Biochemist: The target is a stress responsive A/B barrel domain protein from unclassified Candidatus Fermentibacteria: MVRHVVMWKVRESGEPGAGPVNALRVKRALESLNGRIPGLKRLEVSVGRSSQPESSEIVLFSEFESMEALEGYREHPAHTAVLPIVRSVCSERRGVDYETD

The starting design is a 72-residue minibinder: SPILRRLRRMRPIFFDFGENGEPGGGEEREEIDAEELLAALEQVAPVDEDMSDEELILLIIRNWPRIRRLRQ

Co-folded model of the target and the binder:
């Protein structure tokens, strides 16, 4: 199994309450990939606060059958289609890929 | 240590970081060995031996910018 874990910060918005709504848009878009990506076993998105009080974060937890499946995901049209929403809502990205048994 | 053994089992570990930029693959990915990673992590955050592997990974990536700076 390969784990792909990503954390984003949510951009500051001028509109009150827009951050949580935008984070949910990203969650819905990413979780829609379940059942559409070859070798994707699990993809879950959590929305919440970072360890710093002035920012919100979005966490993607995903698990793939192999590193080959993860590389295919990165190039898959369904994944590419959701990237504009992620770019518009999110700023800093931190990612990690690692193998598990 | 138990934490070190868990990190060694997660190989290979690749990290990346980006701002406003391209999601993944746009920046060079970094590999770090488990001993260096644990030593750096312990300098920036408390590590609880009872945390799950998922909690440990979240602690690491939440602190990844600070960990990266210690490597420079």
């Amino acid at each position: 199994m390969v784990r792909h874990v990503v954390m984003w910060k949510v951009r500051e918005s001028g509109e009150p309450g827009a951050g949580p709504v935008n984070a949910l848009r990203v969650k819905r878009a990413l979780e829609s990939l379940n059942g559409r990506i070859p070798g994707l076993k699990r993809l879950e998105v959590s929305v919440g606060r970072s360890s710093q009080p002035e920012s919100s974060e979005i966490v993607l937890f995903s698990e793939f059958e192999s590193m080959e499946a993860l590389e295919g995901y990165r190039e898959h049209p369904a994944h590419t289609a959701v990237l504009p929403i992620v770019r518009s809502v999110c700023s800093e990205r931190r990612g990690v890929d690692y193998e598990t048994d | 240590s138990p934490i070190l053994r868990r990190l060694r089992r997660m190989r290979p570990i690749f990290f990346d970081f980006g701002e406003n930029g391209e999601p993944g693959g746009g920046e060079e990915r970094e590999e770090i060995d488990a001993e260096e990673l644990l030593a750096a992590l312990e300098q920036v955050a408390p590590v609880d031996e009872d945390m799950s592997d998922e909690e440990l990974i979240l602690l690491i990536i939440r602190n990844w910018p600070r960990i990266r700076r210690l490597r420079q």

How does it sit?

Structural biologist: Its first strand pairs with the target strand running from Arg93 to Asp97, while its third helix covers target Val5, Met7, Val59 and Phe61. All structures and binding changes here are computed predictions, not measurements.

Biochemist: Which way does binding move with M10Y, P23I and G24W?

Structural biologist: Binder Met10 rests on target Tyr98, Pro23 on target Leu83, and Gly24 grazes target Arg93. Predicted binding holds level. The new tryptophan reaches target Trp8, His79, Leu83 and Val86, but position 23 leaves Leu83, so the effects may cancel.

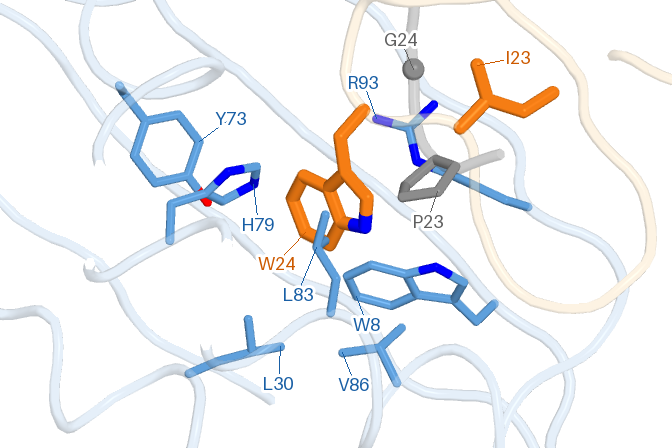
G24W and P23I near target Trp8, His79 and Leu83, with old side chains gray, new ones orange and target residues blue. Dashes in these pictures mark polar contacts in a single prediction; the text counts only contacts that most of the models share.

Biochemist: Does E54R, where the binder lies against target Phe61, weaken or strengthen the association?

Structural biologist: Neither, in the prediction. Arginine keeps that contact and forms a salt bridge with target Glu44, while binder Arg9 loses its bridge to target Asp101.

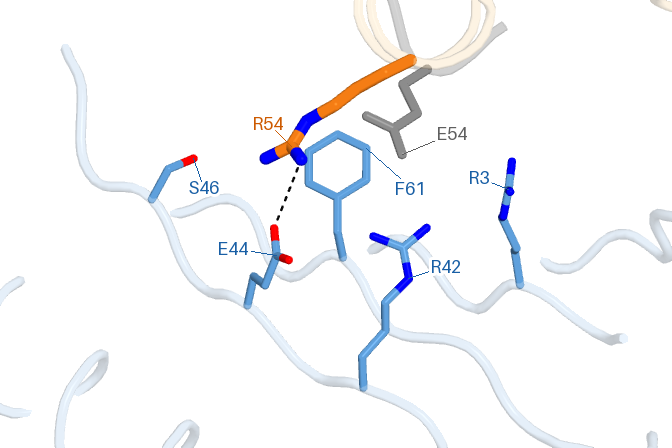
E54R beside target Glu44 and Phe61.

Biochemist: Does M10W, over target Tyr98, disrupt the association?

Structural biologist: No, the modelled association is unaffected. Tryptophan rests on the same tyrosine, apparently adding little over methionine.

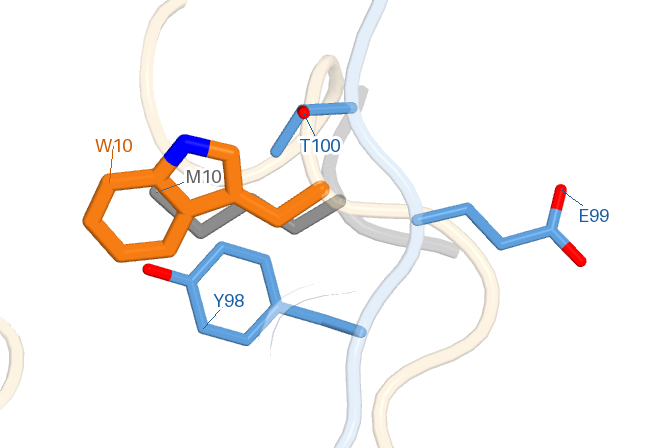
M10W beside target Tyr98.

Biochemist: Binder Phe17 contacts target Glu92 and Arg94. Is F17L positive, negative or null for affinity?

Structural biologist: Null is the prediction. Leucine keeps only the Arg94 contact, so the ring seems dispensable.

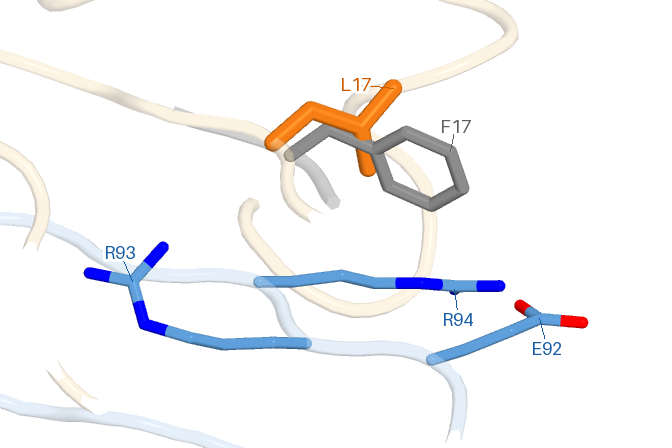
F17L near target Glu92 and Arg94.

Biochemist: Binder Arg11 just brushes target Glu99. Does R11M shift binding either way?

Structural biologist: No shift is predicted. Methionine stays equally peripheral.

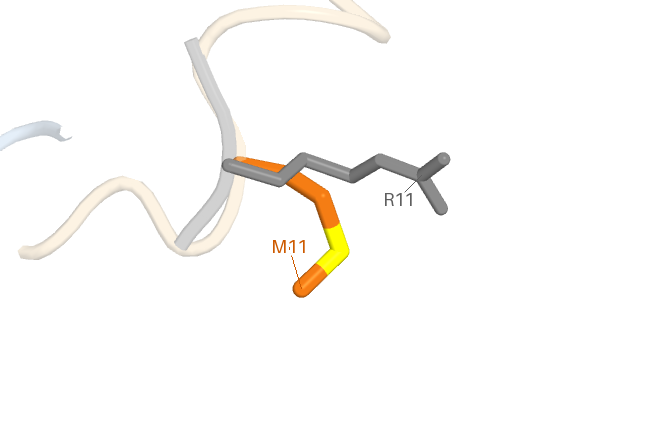
R11M, with no target residue close enough to draw.

Biochemist: Do F14H, F15K, E54R and L58F together weaken or strengthen the association?

Structural biologist: Binder Phe14 pairs its backbone with target Asp97, and Phe15 covers target Val96. Binder Glu54 and Leu58 meet target Phe61, the leucine also reaching Val59. The predicted association is far weaker. Positions 14 and 15 nearly disengage, and binder Phe17 and Gly18 lose their contacts too. Lysine facing a hydrophobic patch may unzip the strand, though no edit is isolated.

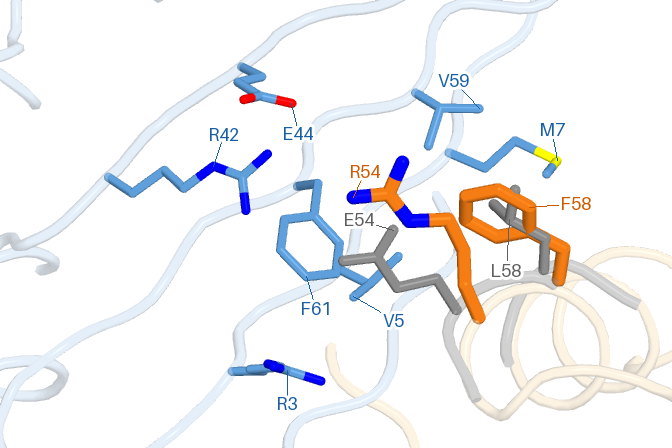
L58F and E54R near target Val5, Val59 and Phe61.

Biochemist: Is the variant with R11K, P23V, I61F and R62E disruptive?

Structural biologist: Binder Arg11 and Pro23 sit as before, and Ile61 covers target Val5, Met7 and Val96. Binder Arg62 touches target Met7, bridges to Glu57 and hydrogen-bonds to Arg94. Yes, disruption is predicted. Phenylalanine spreads across more of the target, but binder Glu62 loses the arginine's contacts and probably repels target Glu57.

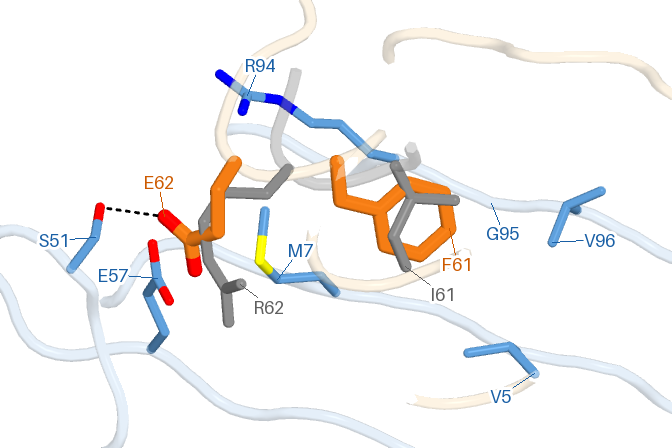
I61F and R62E near target Met7, Glu57 and Arg94.

Biochemist: How does I61L rate, on that patch of target Val5, Met7 and Val96?

Structural biologist: Positive for predicted affinity, and it replaces the start as the running best. Leucine keeps those partners, reaches target Arg94 and Gly95, and gains a backbone hydrogen bond to Arg94. Branching farther from the backbone probably lets it settle better against the sheet.

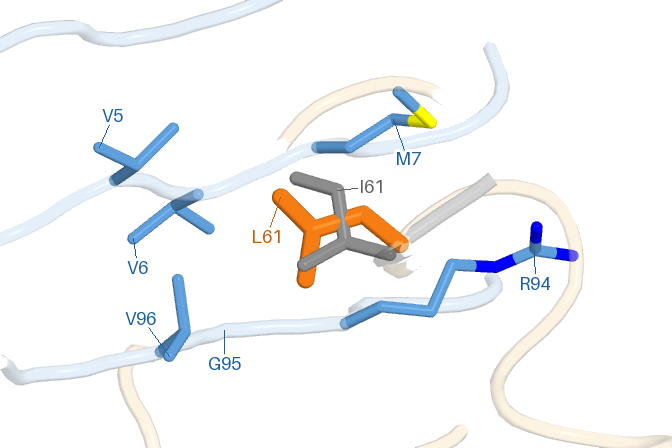
I61L among target Val5, Met7, Arg94 and Val96.

Biochemist: Where do R9K, P12R, N20L and R29M take binding?

Structural biologist: Binder Arg9 and Asn20 only skim the target, and Pro12 rests on target Glu99. Binder Arg29 bridges to target Glu71 and Asp97, close to Arg74. Predicted binding deteriorates. Binder Arg12 gains a salt bridge to target Glu99, but losing those at position 29 may outweigh it.

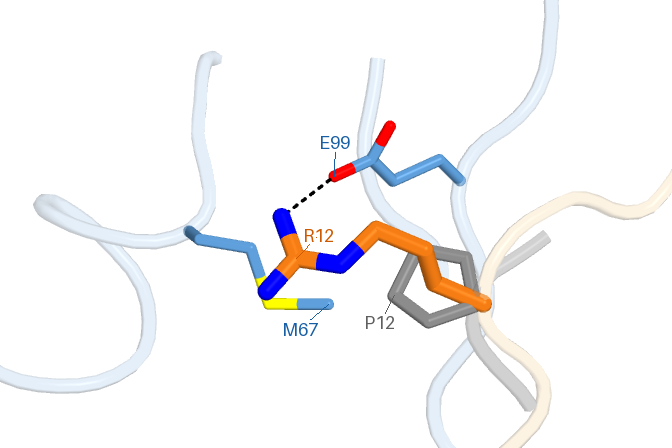
P12R near target Met67 and Glu99.

Biochemist: Is association stronger or weaker with R9E, E19Q, P23Y and E54D?

Structural biologist: Binder Arg9 and Glu19 are marginal, Pro23 now meets target His79 and Leu83, and Glu54 meets target Phe61. The computed association is about the same. The replacements keep similar contacts, though binder Glu22 loses its bridge to target Arg87.

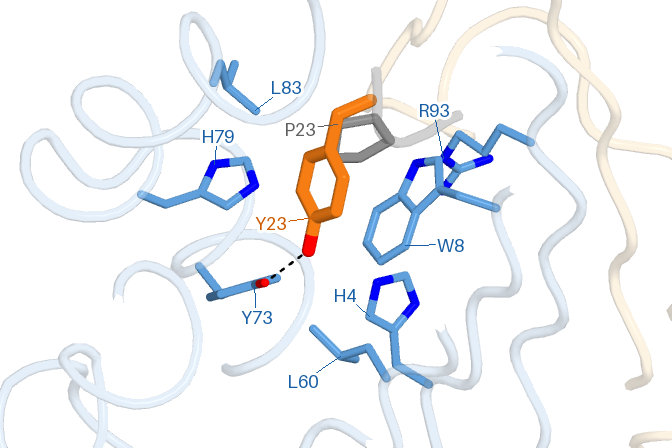
P23Y beside target His79 and Leu83.

Biochemist: Do F15L, E19P and G21A disrupt the association?

Structural biologist: Binder Phe15 covers target Val96, Glu19 grazes target Ser91 and Glu92, and Gly21 hydrogen-bonds to target Trp8. No, predicted association improves, and all three join the running best. Leucine retains target Val96, proline gains a backbone hydrogen bond with Glu92, and alanine adds packing against Val86, Cys90 and Ser91. A stiffer, snugger loop may explain it, but the credit belongs to the set.

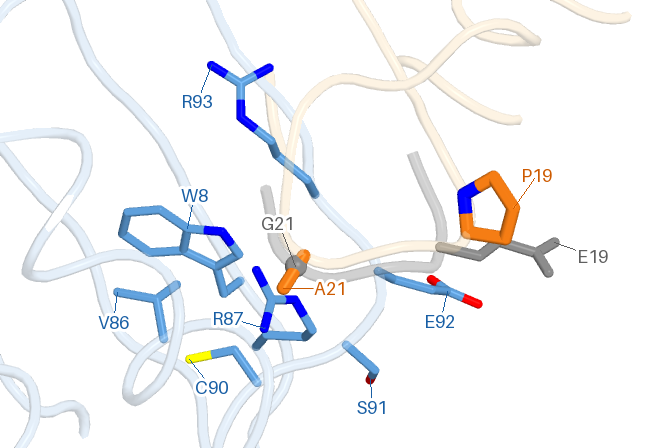
G21A and E19P near target Val86, Cys90 and Glu92.

Biochemist: How would you rate M10A, G18S, R29Y and L61V?

Structural biologist: Binder Met10 engages target Tyr98 and Glu99, Gly18 pairs with target Arg93, Arg29 bridges to target Asp97, and Leu61 covers its hydrophobic patch. The expected effect on affinity is negative. Backbone pairing survives, but tyrosine forfeits the salt bridge, and valine loses target Val5 and Met7, probably because it is too short.

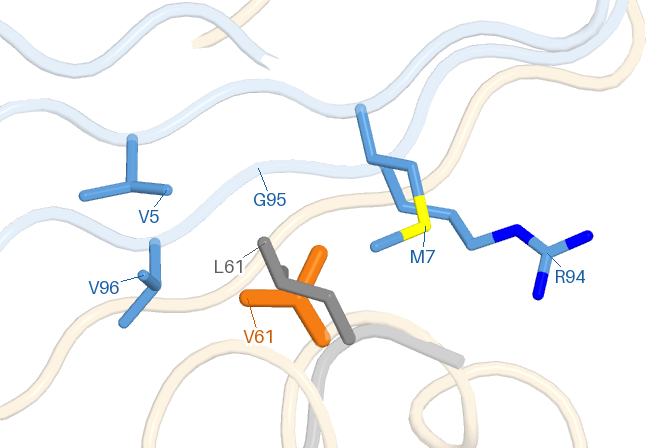
L61V near target Val5, Met7 and Val96.

Biochemist: In which direction do D16S, E30R and E54R move binding?

Structural biologist: Binder Asp16 bridges to target Arg93 and hydrogen-bonds to Gly95. Binder Glu30 has no steady partner, and Glu54 touches target Phe61. Modelled binding hardly moves. Serine keeps the hydrogen bonds, and binder Arg54's bridge to target Glu44 may offset the lost one.

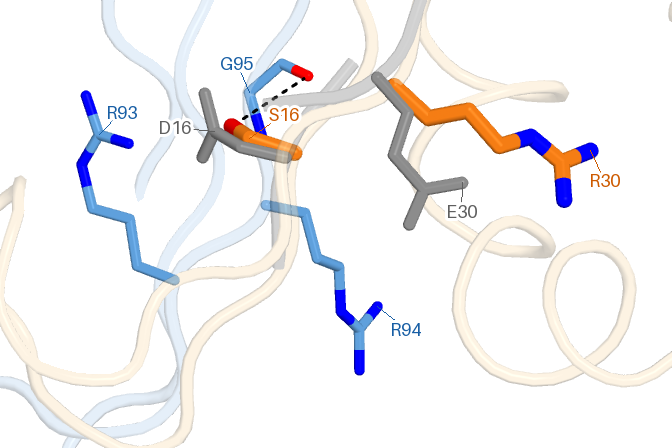
D16S and E30R, with target Arg93 and Gly95.

Biochemist: Binder Pro12 leans on target Glu99. Does P12T weaken or strengthen the association?

Structural biologist: It is predicted to do neither. Threonine hydrogen-bonds to that glutamate, whose backbone partner switches from binder Met10 to Arg11, perhaps an even trade overall.

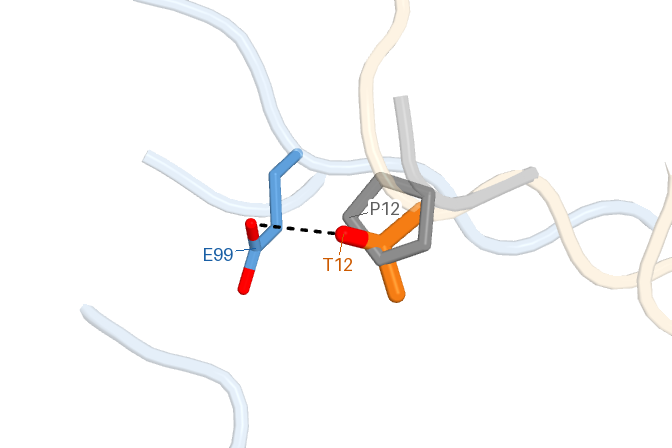
P12T beside target Glu99.

Biochemist: Is the association disrupted by F14Q, D16I, E54Q and P65F?

Structural biologist: The old residues engage target Asp97, Arg93 with Gly95, Phe61, and Arg94, respectively. Yes, the predicted association suffers. Strand pairing persists, but isoleucine cannot bridge to target Arg93, and binder Leu15 slips off target Val96. The serine variant tolerates losing that bridge, so the packing loss may matter more.

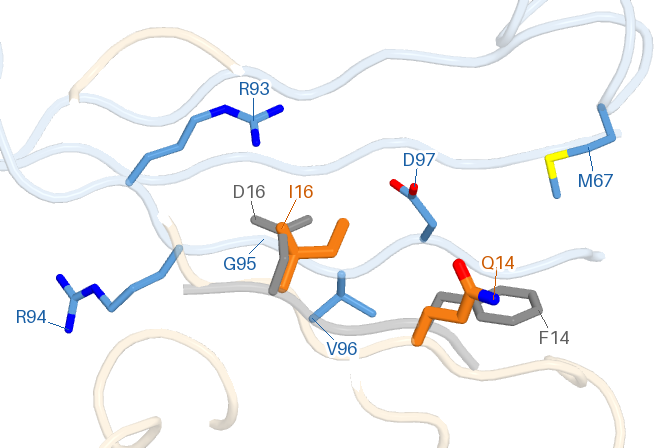
D16I and F14Q near target Arg93, Val96 and Asp97.

Biochemist: Are F14R, G18M, E54R and L58V together positive, negative or null?

Structural biologist: Binder Phe14 and Gly18 pair with target Asp97 and Arg93. Binder Glu54 and Leu58 share target Phe61, with the leucine also on Val59. They are positive for predicted affinity, and this becomes the running best. The pairing holds and binder Arg54 bridges to target Glu44, while Val58 loses target Val59 and binder Arg29 loses its salt bridge. E54R alone is neutral on the starting design, so these contacts don't readily explain the gain.

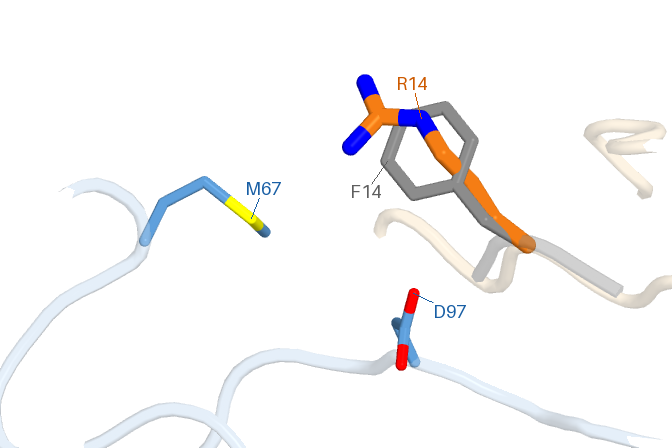
F14R near target Met67 and Asp97.

Biochemist: Which way does binding go with R11K, at the fringe of target Glu99?

Structural biologist: No change is expected. Lysine also makes only glancing contact, and binder Phe17 comes off target Arg94 without evident cost.

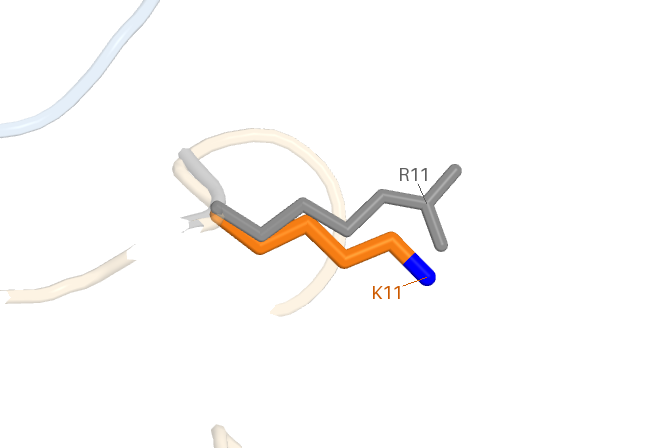
R11K, with no target residue close enough to draw.

Biochemist: Which design comes out best overall?

Structural biologist: The one carrying F14R, F15L, G18M, E19P, G21A, E54R, L58V and I61L. Its interface is confidently modelled, and its predicted binding is far better than the start's: SPILRRLRRMRPIRLDFMPNAEPGGGEEREEIDAEELLAALEQVAPVDEDMSDRELIVLILRNWPRIRRLRQ

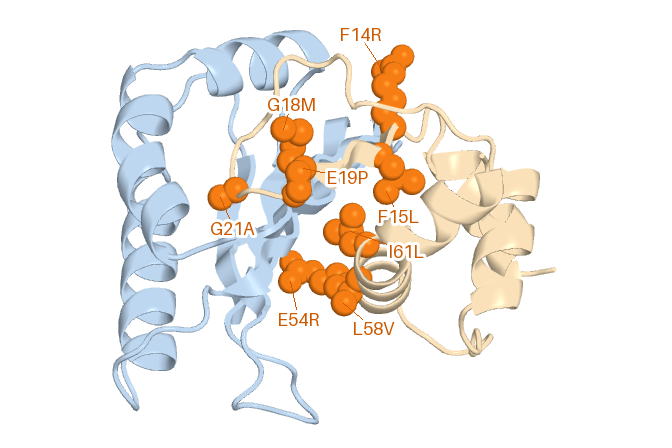
The final complex, with the target pale blue, the binder pale orange and side chains that differ from the start as orange spheres.

Biochemist: So what does this target want from a binder?

Structural biologist: The predictions favor a strand whose backbone at binder positions 14, 16 and 18 pairs with target Asp97, Gly95 and Arg93. Those side chains can vary, while position 15 seems to need a hydrophobic one over target Val96. In the following loop, binder Pro19 and Ala21 are favored as a set with Leu15.

On the binder helix, the clearest preference is Leu61 over target Val5, Met7 and Val96. Hydrophobic binder residues 57 and 58 extend that cover, and arginines at 62 and 54 meet target Glu57 and Glu44, though the latter bridge brings no predicted gain alone. Binder positions 10, 11, 12 and 17 tolerate the single edits tried.

The predictions argue against lysine at binder position 15, isoleucine at 16, valine at 61 and an acid at 62, with the caution that each appears only alongside other edits.